An exposed strand edge poses an awkward chemical problem. Its backbone groups must trade water for equally good hydrogen bonds, while the oily and charged side chains around it each need suitable company. The site here, on a GyrI-like domain-containing protein from Bacillales, offers such strands, along with a helix and several loops.

The target sequence, possibly one domain of the protein: MNMKVDTLPNYRLSYVRQIGPYGPGNIQAMETLKKWAEQNHLLGESAIILGIPQDNPETTLPENCRYDACIVISNEYQIDHSIRETKRI

The starting 89-residue minibinder: MKFNREFVKRHLKSFMESFERGPDDEIIIIVPSEKSPIAYALIADFDPDDEEELEKVLDKVEELFDKMLEEYGEEDDLKIGIEYNLRKR

Computed backbone of the complex, before any changes:
Amino acid sequence: MNMKVDTLPNYRLSYVRQIGPYGPGNIQAMETLKKWAEQNHLLGESAIILGIPQDNPETTLPENCRYDACIVISNEYQIDHSIRETKRI
Amino acid sequence: MKFNREFVKRHLKSFMESFERGPDDEIIIIVPSEKSPIAYALIADFDPDDEEELEKVLDKVEELFDKMLEEYGEEDDLKIGIEYNLRKR
Repeated sequence: MNMKVDTLPNYRLSYVRQIGPYGPGNIQAMETLKKWAEQNHLLGESAIILGIPQDNPETTLPENCRYDACIVISNEYQIDHSIRETKRI
Repeated sequence: MKFNREFVKRHLKSFMESFERGPDDEIIIIVPSEKSPIAYALIADFDPDDEEELEKVLDKVEELFDKMLEEYGEEDDLKIGIEYNLRKR
């Protein structure tokens, strides 16, 4: 096992958000993201996909927990209005 | 966000099961903050079914979380994300 620490710059992200208890819904959100990314030709040699739980389950009611399934997009990418918000991490 | 070791472990295992990764693929665990211009990244090629390796990874993730909290964040601003890069060759 090898471990190293690095720093990452800010990403521009397109994402699918699931709201509700962490678990099977997170998996579904990731599958939805992957399908959207494939349809928009974003699953190439350099695709970066992230899973980010936004809320601490110890202090957030399960029905309010937010999970974001994300893909990194370029600053020049034109977002499809049918599917995703952008944010920076 | 207080570091929740059991949640992070569960999130790691769930995320890694969502991808058909090889045993040598690197996993990137991200500790971002909305207050920081950067995120820490732990880059590791560990086996999530090897509990000794998993616990060492979690120890390092907690260390990075504590550093980010000390330097940049209020507890509620910190997150743990996991990244998969499709360019693993």

All structures and effects here come from a prediction model, and real binding may differ. Each round makes one change to the binder and compares the result with the best design so far.

## Round 1: Lysine to arginine

The binder's Lys79, in its third strand, leans against and hydrogen-bonds to the target's Gln54. Before I order p.Lys79Arg, is it predicted to hurt binding?

Yes, badly, so it is dropped. The model can no longer place the binder reliably, and the contacts don't explain why such a conservative change costs so much.

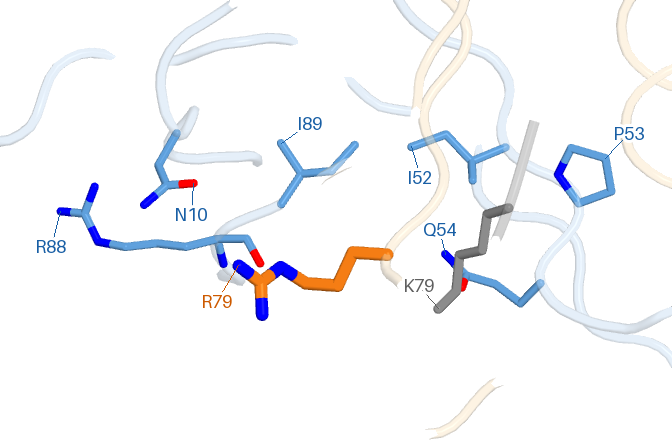
The p.Lys79Arg variant laid onto the earlier pose near target Gln54, with the old side chain gray, the new one orange and target residues blue. Dashes in these pictures mark polar contacts in a single prediction; the text follows the consensus of the predictions, so the two can differ.

## Round 2: Glutamate to alanine

Further along that strand, Glu83 rests against the target's Ile48 and Leu50. Tell me plainly: is p.Glu83Ala expected to help or harm binding?

It helps, and is carried forward. Alanine keeps the Leu50 contact, and the binder's His11, Ser18 and Leu86 gain contacts, though hydrogen bonds elsewhere lapse. Removing a charge from an oily patch probably spares the cost of shedding its water.

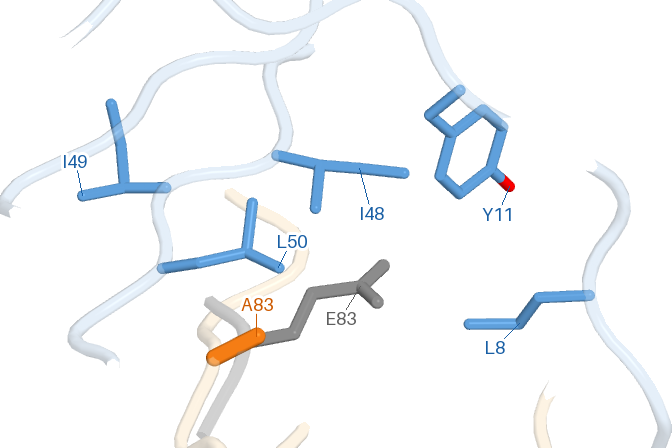
A close-up of p.Glu83Ala with target Ile48, Ile49 and Leu50.

## Round 3: Isoleucine to tryptophan

Ile30, in the binder's first strand, touches the target's Leu8 and Leu50. How does p.Ile30Trp rate in the prediction: helpful, harmful or neutral?

Very harmful, and Ile30 stays. No trustworthy binding arrangement emerges. The space beside those leucines may be too tight for a double ring.

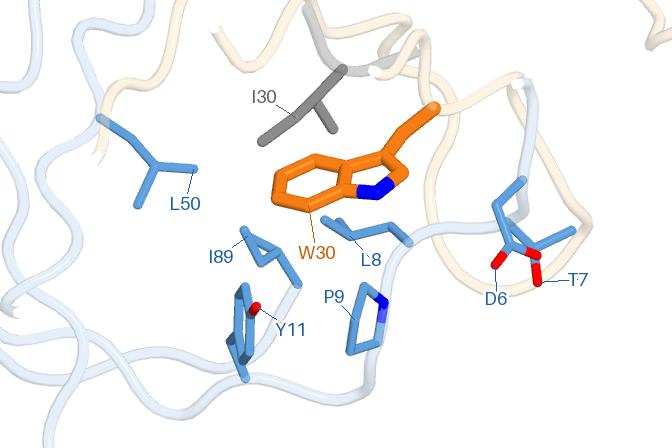
A close-up of p.Ile30Trp near target Leu8 and Leu50.

## Round 4: Phenylalanine to aspartate

The binder's Phe19, just past its first helix, lies against the target's Met30, Lys34 and Ile49. Would p.Phe19Asp hurt predicted binding?

Yes, it suffers, and the change is discarded. Aspartate makes no lasting contact, even with Lys34, and the binder's Phe15 loses Ile49 and Leu50. A short, charged side chain seems a poor cover for this largely oily surface.

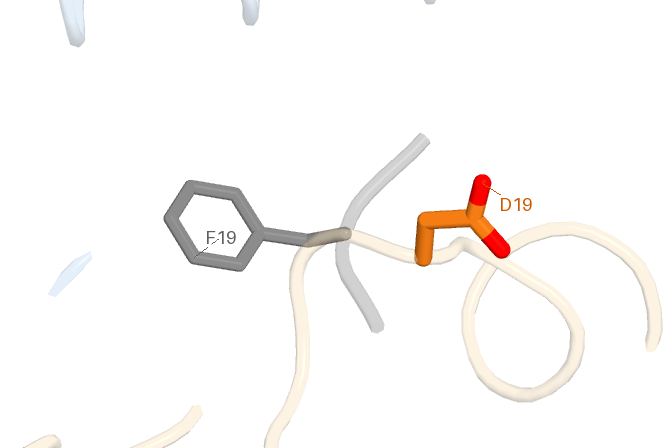
The p.Phe19Asp change with the old binder laid onto the new pose, where no target residue is close enough to draw.

## Round 5: Phenylalanine to glutamine

With Phe19 still against that Met30, Lys34 and Ile49 patch, does p.Phe19Gln help or harm in the model?

It harms, so phenylalanine remains. Glutamine hydrogen-bonds to the target's Lys34 but gives up Met30 and Ile49. Both replacements suggest that the ring's nonpolar surface is what counts.

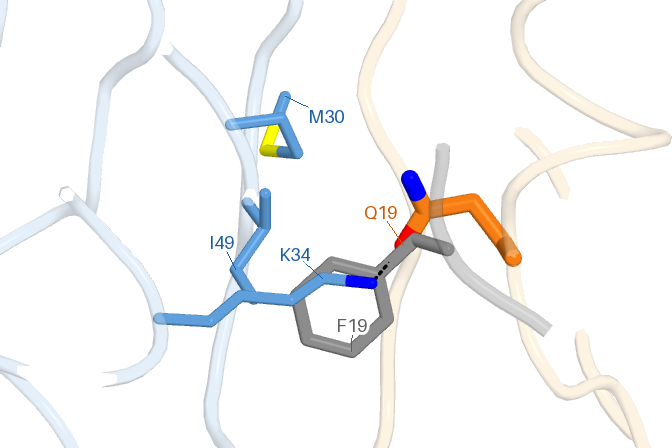
A close-up of p.Phe19Gln with target Met30, Lys34 and Ile49.

## Round 6: Lysine to tyrosine

Near the binder's end, Lys88 sits against the target's Glu45 and shares a backbone hydrogen bond with it. What is the predicted verdict on p.Lys88Tyr?

It hurts a great deal and is rejected. The binder's placement becomes uncertain. A flexible, positive side chain may suit this acidic neighbor better than a neutral ring.

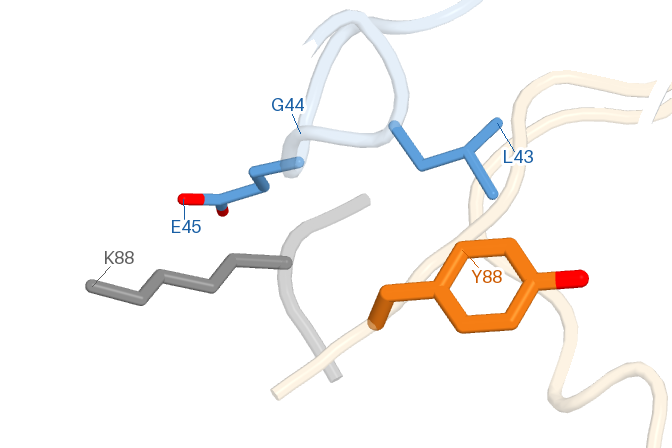
A close-up of p.Lys88Tyr with target Leu43, Gly44 and Glu45.

## Round 7: Alanine to phenylalanine

The binder's Ala83 touches only the target's Leu50. If p.Ala83Phe goes on the order sheet, should I expect weaker binding?

Yes, so alanine stays. The ring reaches the target's Ile48, Ile49 and Leu50, but the binder's His11 loses its hold on Gly51, and Ser18 leaves Met30. The added bulk probably props the surfaces apart elsewhere.

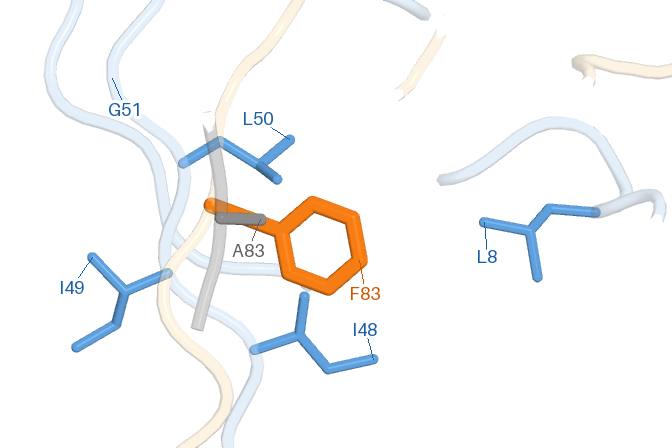
A close-up of p.Ala83Phe with target Ile48, Ile49, Leu50 and Gly51.

## Round 8: Phenylalanine to asparagine

From the binder's first helix, Phe15 nestles among the target's Met30, Ile49, Leu50 and Gly51. Is p.Phe15Asn predicted to help or harm?

It harms and is set aside. Asparagine hydrogen-bonds to the target's Tyr67 but abandons all the ring's partners, likely leaving a hydrophobic hollow underfilled.

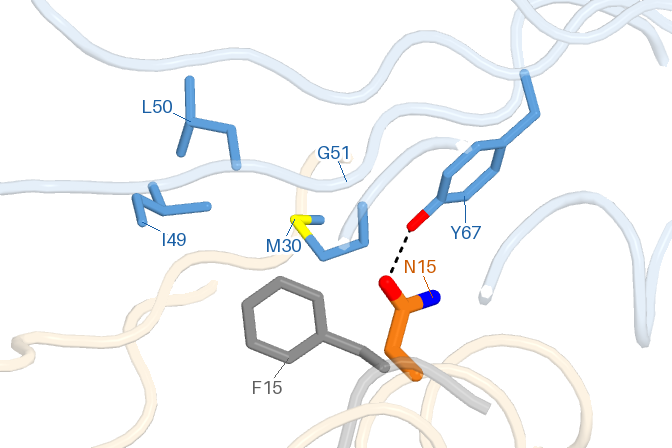
A close-up of p.Phe15Asn with target Met30, Ile49, Leu50, Gly51 and Tyr67.

## Round 9: Leucine to glutamate

The binder's Leu86 touches the target's Ile49 and pairs its backbone with Ala47. Rate the computed effect of p.Leu86Glu: helps, hurts or neutral?

It helps, and joins the best design so far. Glutamate lets go of Ile49, keeps the backbone bond and forms a salt bridge with the target's Lys34. The binder's Ser18 regains a backbone hydrogen bond to that lysine, although it and Phe19 lose Met30. The well-placed charge pair is the likely benefit.

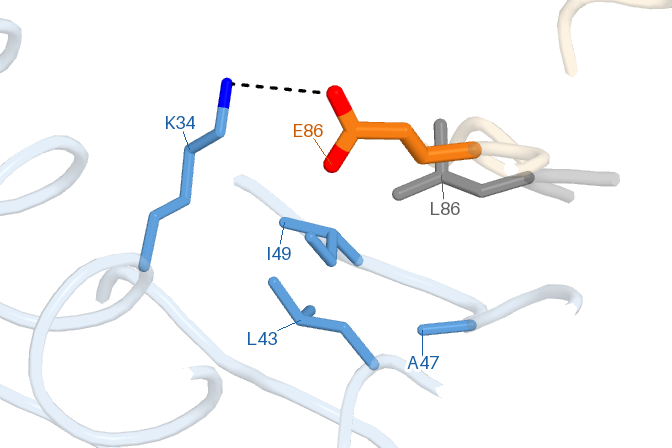
A close-up of p.Leu86Glu with target Lys34, Ala47 and Ile49.

## Round 10: Tyrosine to leucine

The binder's Tyr84 makes a backbone hydrogen bond with the target's Ile49. Does the model expect p.Tyr84Leu to hurt binding?

Yes, and tyrosine is retained. Leucine only grazes Ile49, and the backbone bonds from the binder's Glu86 and Lys88 vanish too. Tyrosine may steady this strand for pairing, so a side chain can matter even where the contact runs through the backbone.

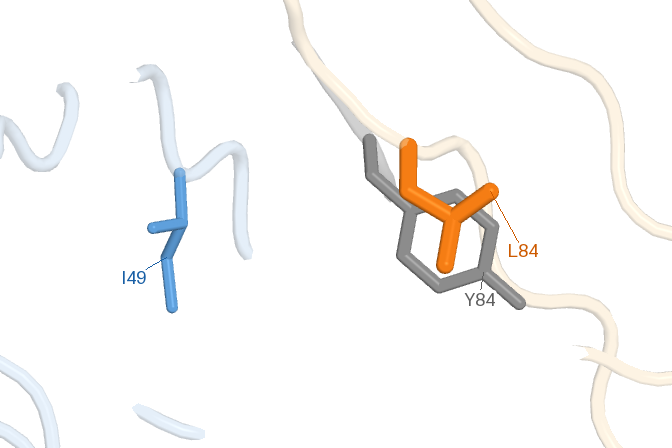
A close-up of p.Tyr84Leu with target Ile49.

## Round 11: Phenylalanine to tryptophan

Back to the binder's Phe15, among the target's Met30, Ile49, Leu50 and Gly51. Plainly, does p.Phe15Trp help or harm predicted binding?

It harms severely and goes no further. Tryptophan touches the same residues, but the binder's Tyr84 loses its backbone bond to Ile49, and Asn85 leaves Ile48. The larger ring probably crowds the strand pairing. With asparagine also worse, phenylalanine looks well sized.

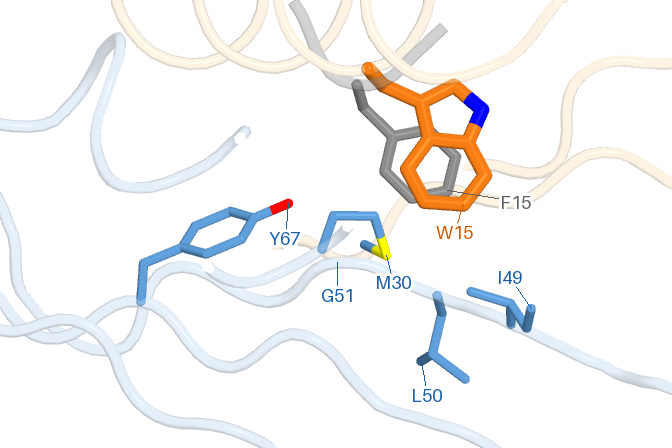
A close-up of p.Phe15Trp with target Met30, Ile49, Leu50 and Gly51.

## Round 12: Alanine to valine

The binder's Ala83 still rests on the target's Leu50. How does p.Ala83Val rate in the model?

It hurts greatly, so alanine stays again. Valine adds a contact with the target's Ile48, but the binder's Asn85 loses that residue and Lys88 loses its backbone bond to Glu45. Valine normally suits strands, yet its branch may not fit here. Alanine, the smallest residue tried, fares best.

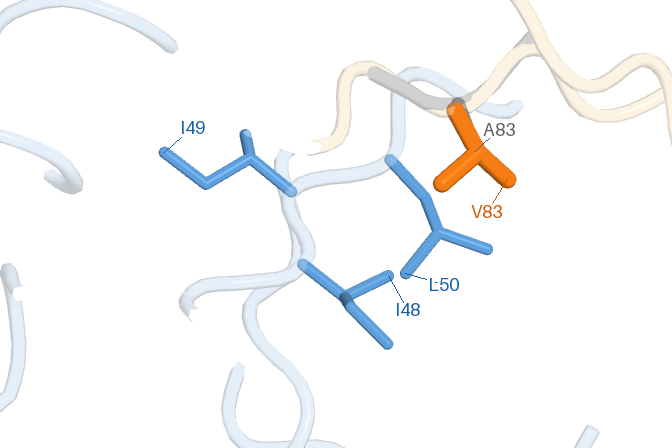
A close-up of p.Ala83Val with target Ile48, Ile49 and Leu50.

## Round 13: Proline to isoleucine

Pro32, in the binder's first strand, touches the target's Ile89. Before ordering p.Pro32Ile, should I expect binding to suffer?

No, it is predicted to improve, and the change is kept. Isoleucine reaches the target's Ile52 as well as Ile89, and the binder's Lys79 recovers its hydrogen bond to Gln54. Fuller hydrophobic contact is the likely reason, perhaps aided by isoleucine's preference for strands.

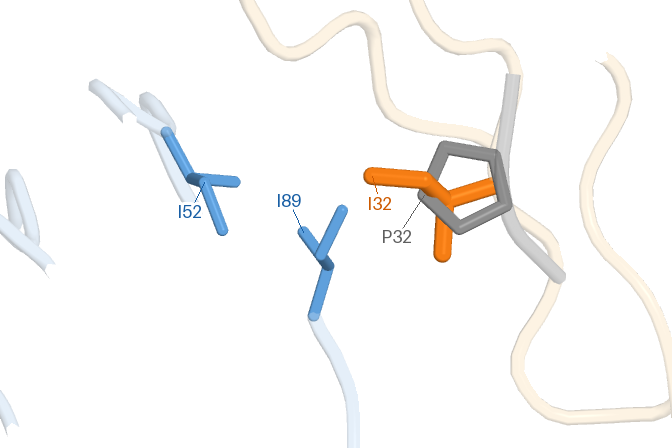
A close-up of p.Pro32Ile with target Ile52 and Ile89.

## Round 14: Lysine to aspartate

The binder's Lys79 is thus bonded to the target's Gln54 again. Is p.Lys79Asp expected to help or harm?

Neither, really, so lysine stays. Aspartate merely brushes the target's Ile52, Pro53 and Gln54, while the binder's Met1 gains contacts from Gln54 to Asn56. The lysine's hydrogen bond appears dispensable.

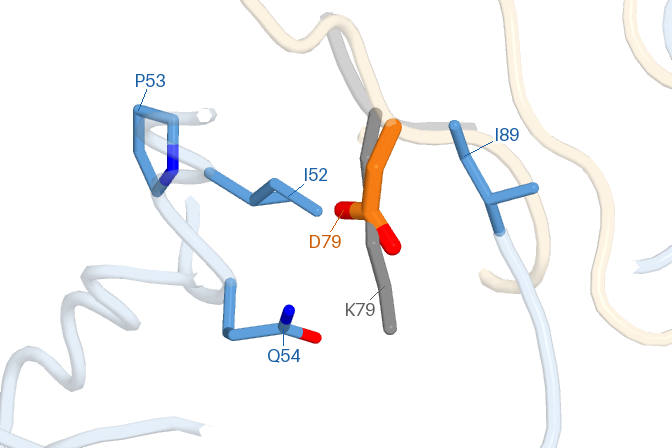
A close-up of p.Lys79Asp with target Ile52, Pro53 and Gln54.

## Round 15: Isoleucine to glutamate

In the binder's second strand, Ile43 lies against the target's Lys4 and pairs with its backbone. Is p.Ile43Glu helpful, harmful or neutral in the prediction?

Neutral, and it is not adopted. The backbone bond survives, which may be what matters most. Glutamate forms no salt bridge with Lys4 and lands near the like charge of the target's Asp6.

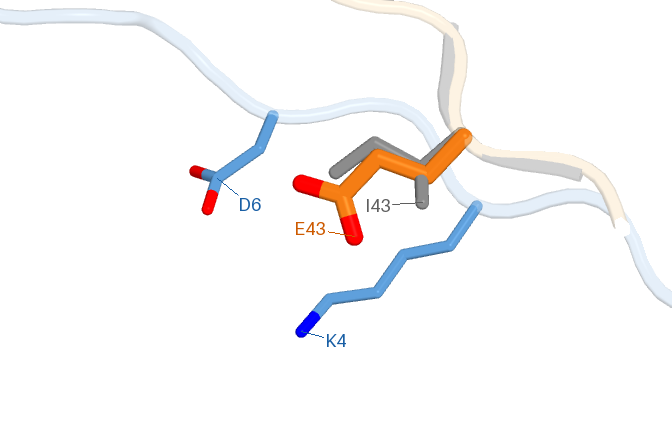
A close-up of p.Ile43Glu with target Lys4 and Asp6.

## Round 16: Phenylalanine to isoleucine

Phe7, in the binder's first helix, meets the target's Tyr22, Pro53 and Pro57. Would ordering p.Phe7Ile cost any predicted binding?

No, it is essentially neutral, and Phe7 remains. Isoleucine touches the target's Pro57 and Glu58, while the binder's His11 picks up Tyr22 and releases Gly51. These gains and losses may roughly cancel.

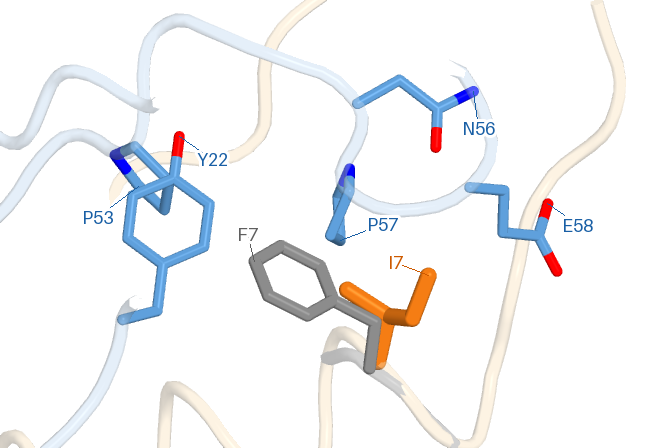
A close-up of p.Phe7Ile with target Tyr22, Pro53, Pro57 and Glu58.

## Round 17: Lysine to tyrosine

Returning to the binder's Lys79 and its bond to the target's Gln54, does p.Lys79Tyr help or harm computed binding?

Neither, so lysine is kept. Tyrosine rests against Gln54 without the hydrogen bond. With aspartate also tolerated, arginine's large penalty, seen in the starting design, remains unexplained.

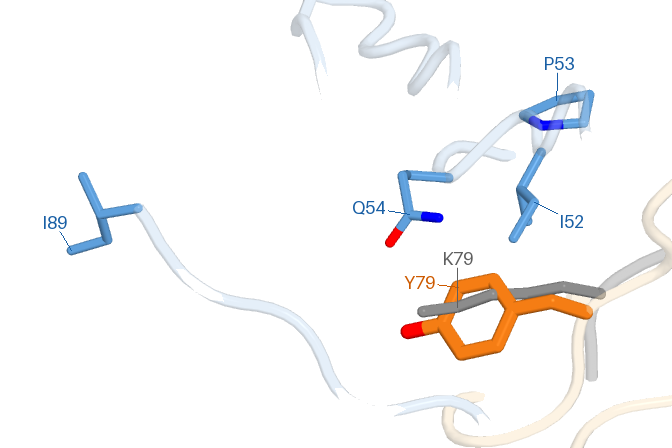
A close-up of p.Lys79Tyr with target Ile52, Pro53 and Gln54.

## Round 18: Lysine to arginine

The binder's Lys88 still meets the target's Glu45 through backbone bonding and close contact. What rating does the model give p.Lys88Arg?

Neutral, and it is not taken up. Arginine preserves both interactions. Set beside tyrosine, this suggests a preference for long, positive side chains, though neither forms a salt bridge with Glu45.

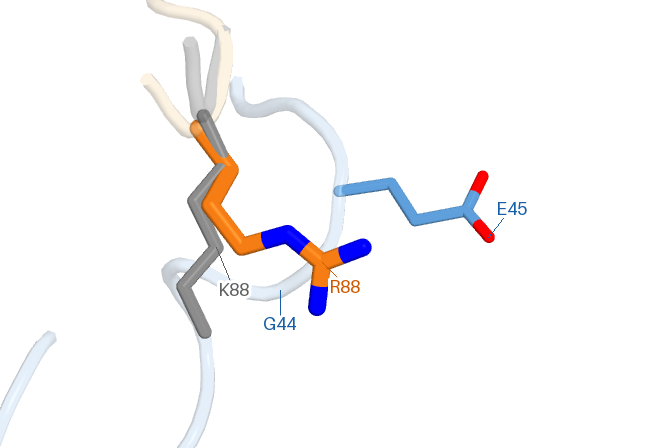
A close-up of p.Lys88Arg with target Gly44 and Glu45.

## Round 19: Isoleucine to glutamate

Ile38, in a binder loop, touches the target's Thr7. Before p.Ile38Glu goes on order, is it predicted to hurt?

No, it makes little difference, and isoleucine stays. Glutamate keeps the contact and adds a hydrogen bond to Thr7, which may only repay the cost of displacing water.

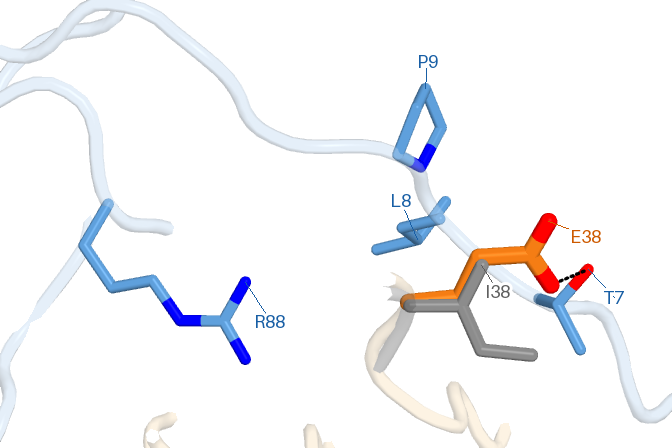
A close-up of p.Ile38Glu with target Thr7, Leu8, Pro9 and Arg88.

## What this target wants

The best design overall carries p.Glu83Ala, p.Leu86Glu and p.Pro32Ile. Its interface is confidently modelled, and it is predicted to bind far better than the start.

Its sequence: MKFNREFVKRHLKSFMESFERGPDDEIIIIVISEKSPIAYALIADFDPDDEEELEKVLDKVEELFDKMLEEYGEEDDLKIGIAYNERKR

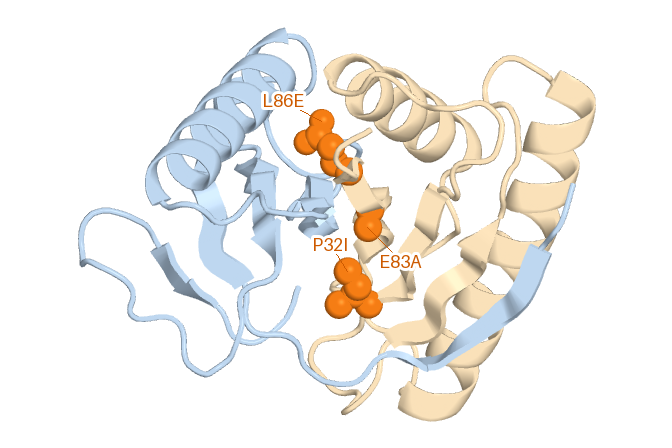
The final complex, with the target pale blue, the binder pale orange and side chains that differ from the start as orange spheres.

The predictions favor backbone pairing along two stretches of the target. Binder residues 39 to 45 run beside the target's Leu8 to Asn2, and residues 82 to 88 beside Gly51 to Glu45. Along the latter, the binder does best with a small alanine at 83, tyrosine at 84, glutamate at 86 to meet the target's Lys34, and lysine or arginine at 88.

Around this framework, the model favors closely fitted hydrophobic side chains on the binder: phenylalanine at 15 and 19 for the target's Met30, Ile49 and Leu50 region, isoleucine at 30 against Leu8, and isoleucine at 32 against Ile52 and Ile89. Binder positions 7, 38 and 43 tolerate the replacements tried, as does 79 apart from arginine.

The predictions argue against tryptophan at 15 or 30, larger residues at 83, leucine at 84, tyrosine at 88, and trading the rings at 15 or 19 for polar groups. An extra contact seems worth little here if it disturbs the strand pairing or the hydrophobic fit around it.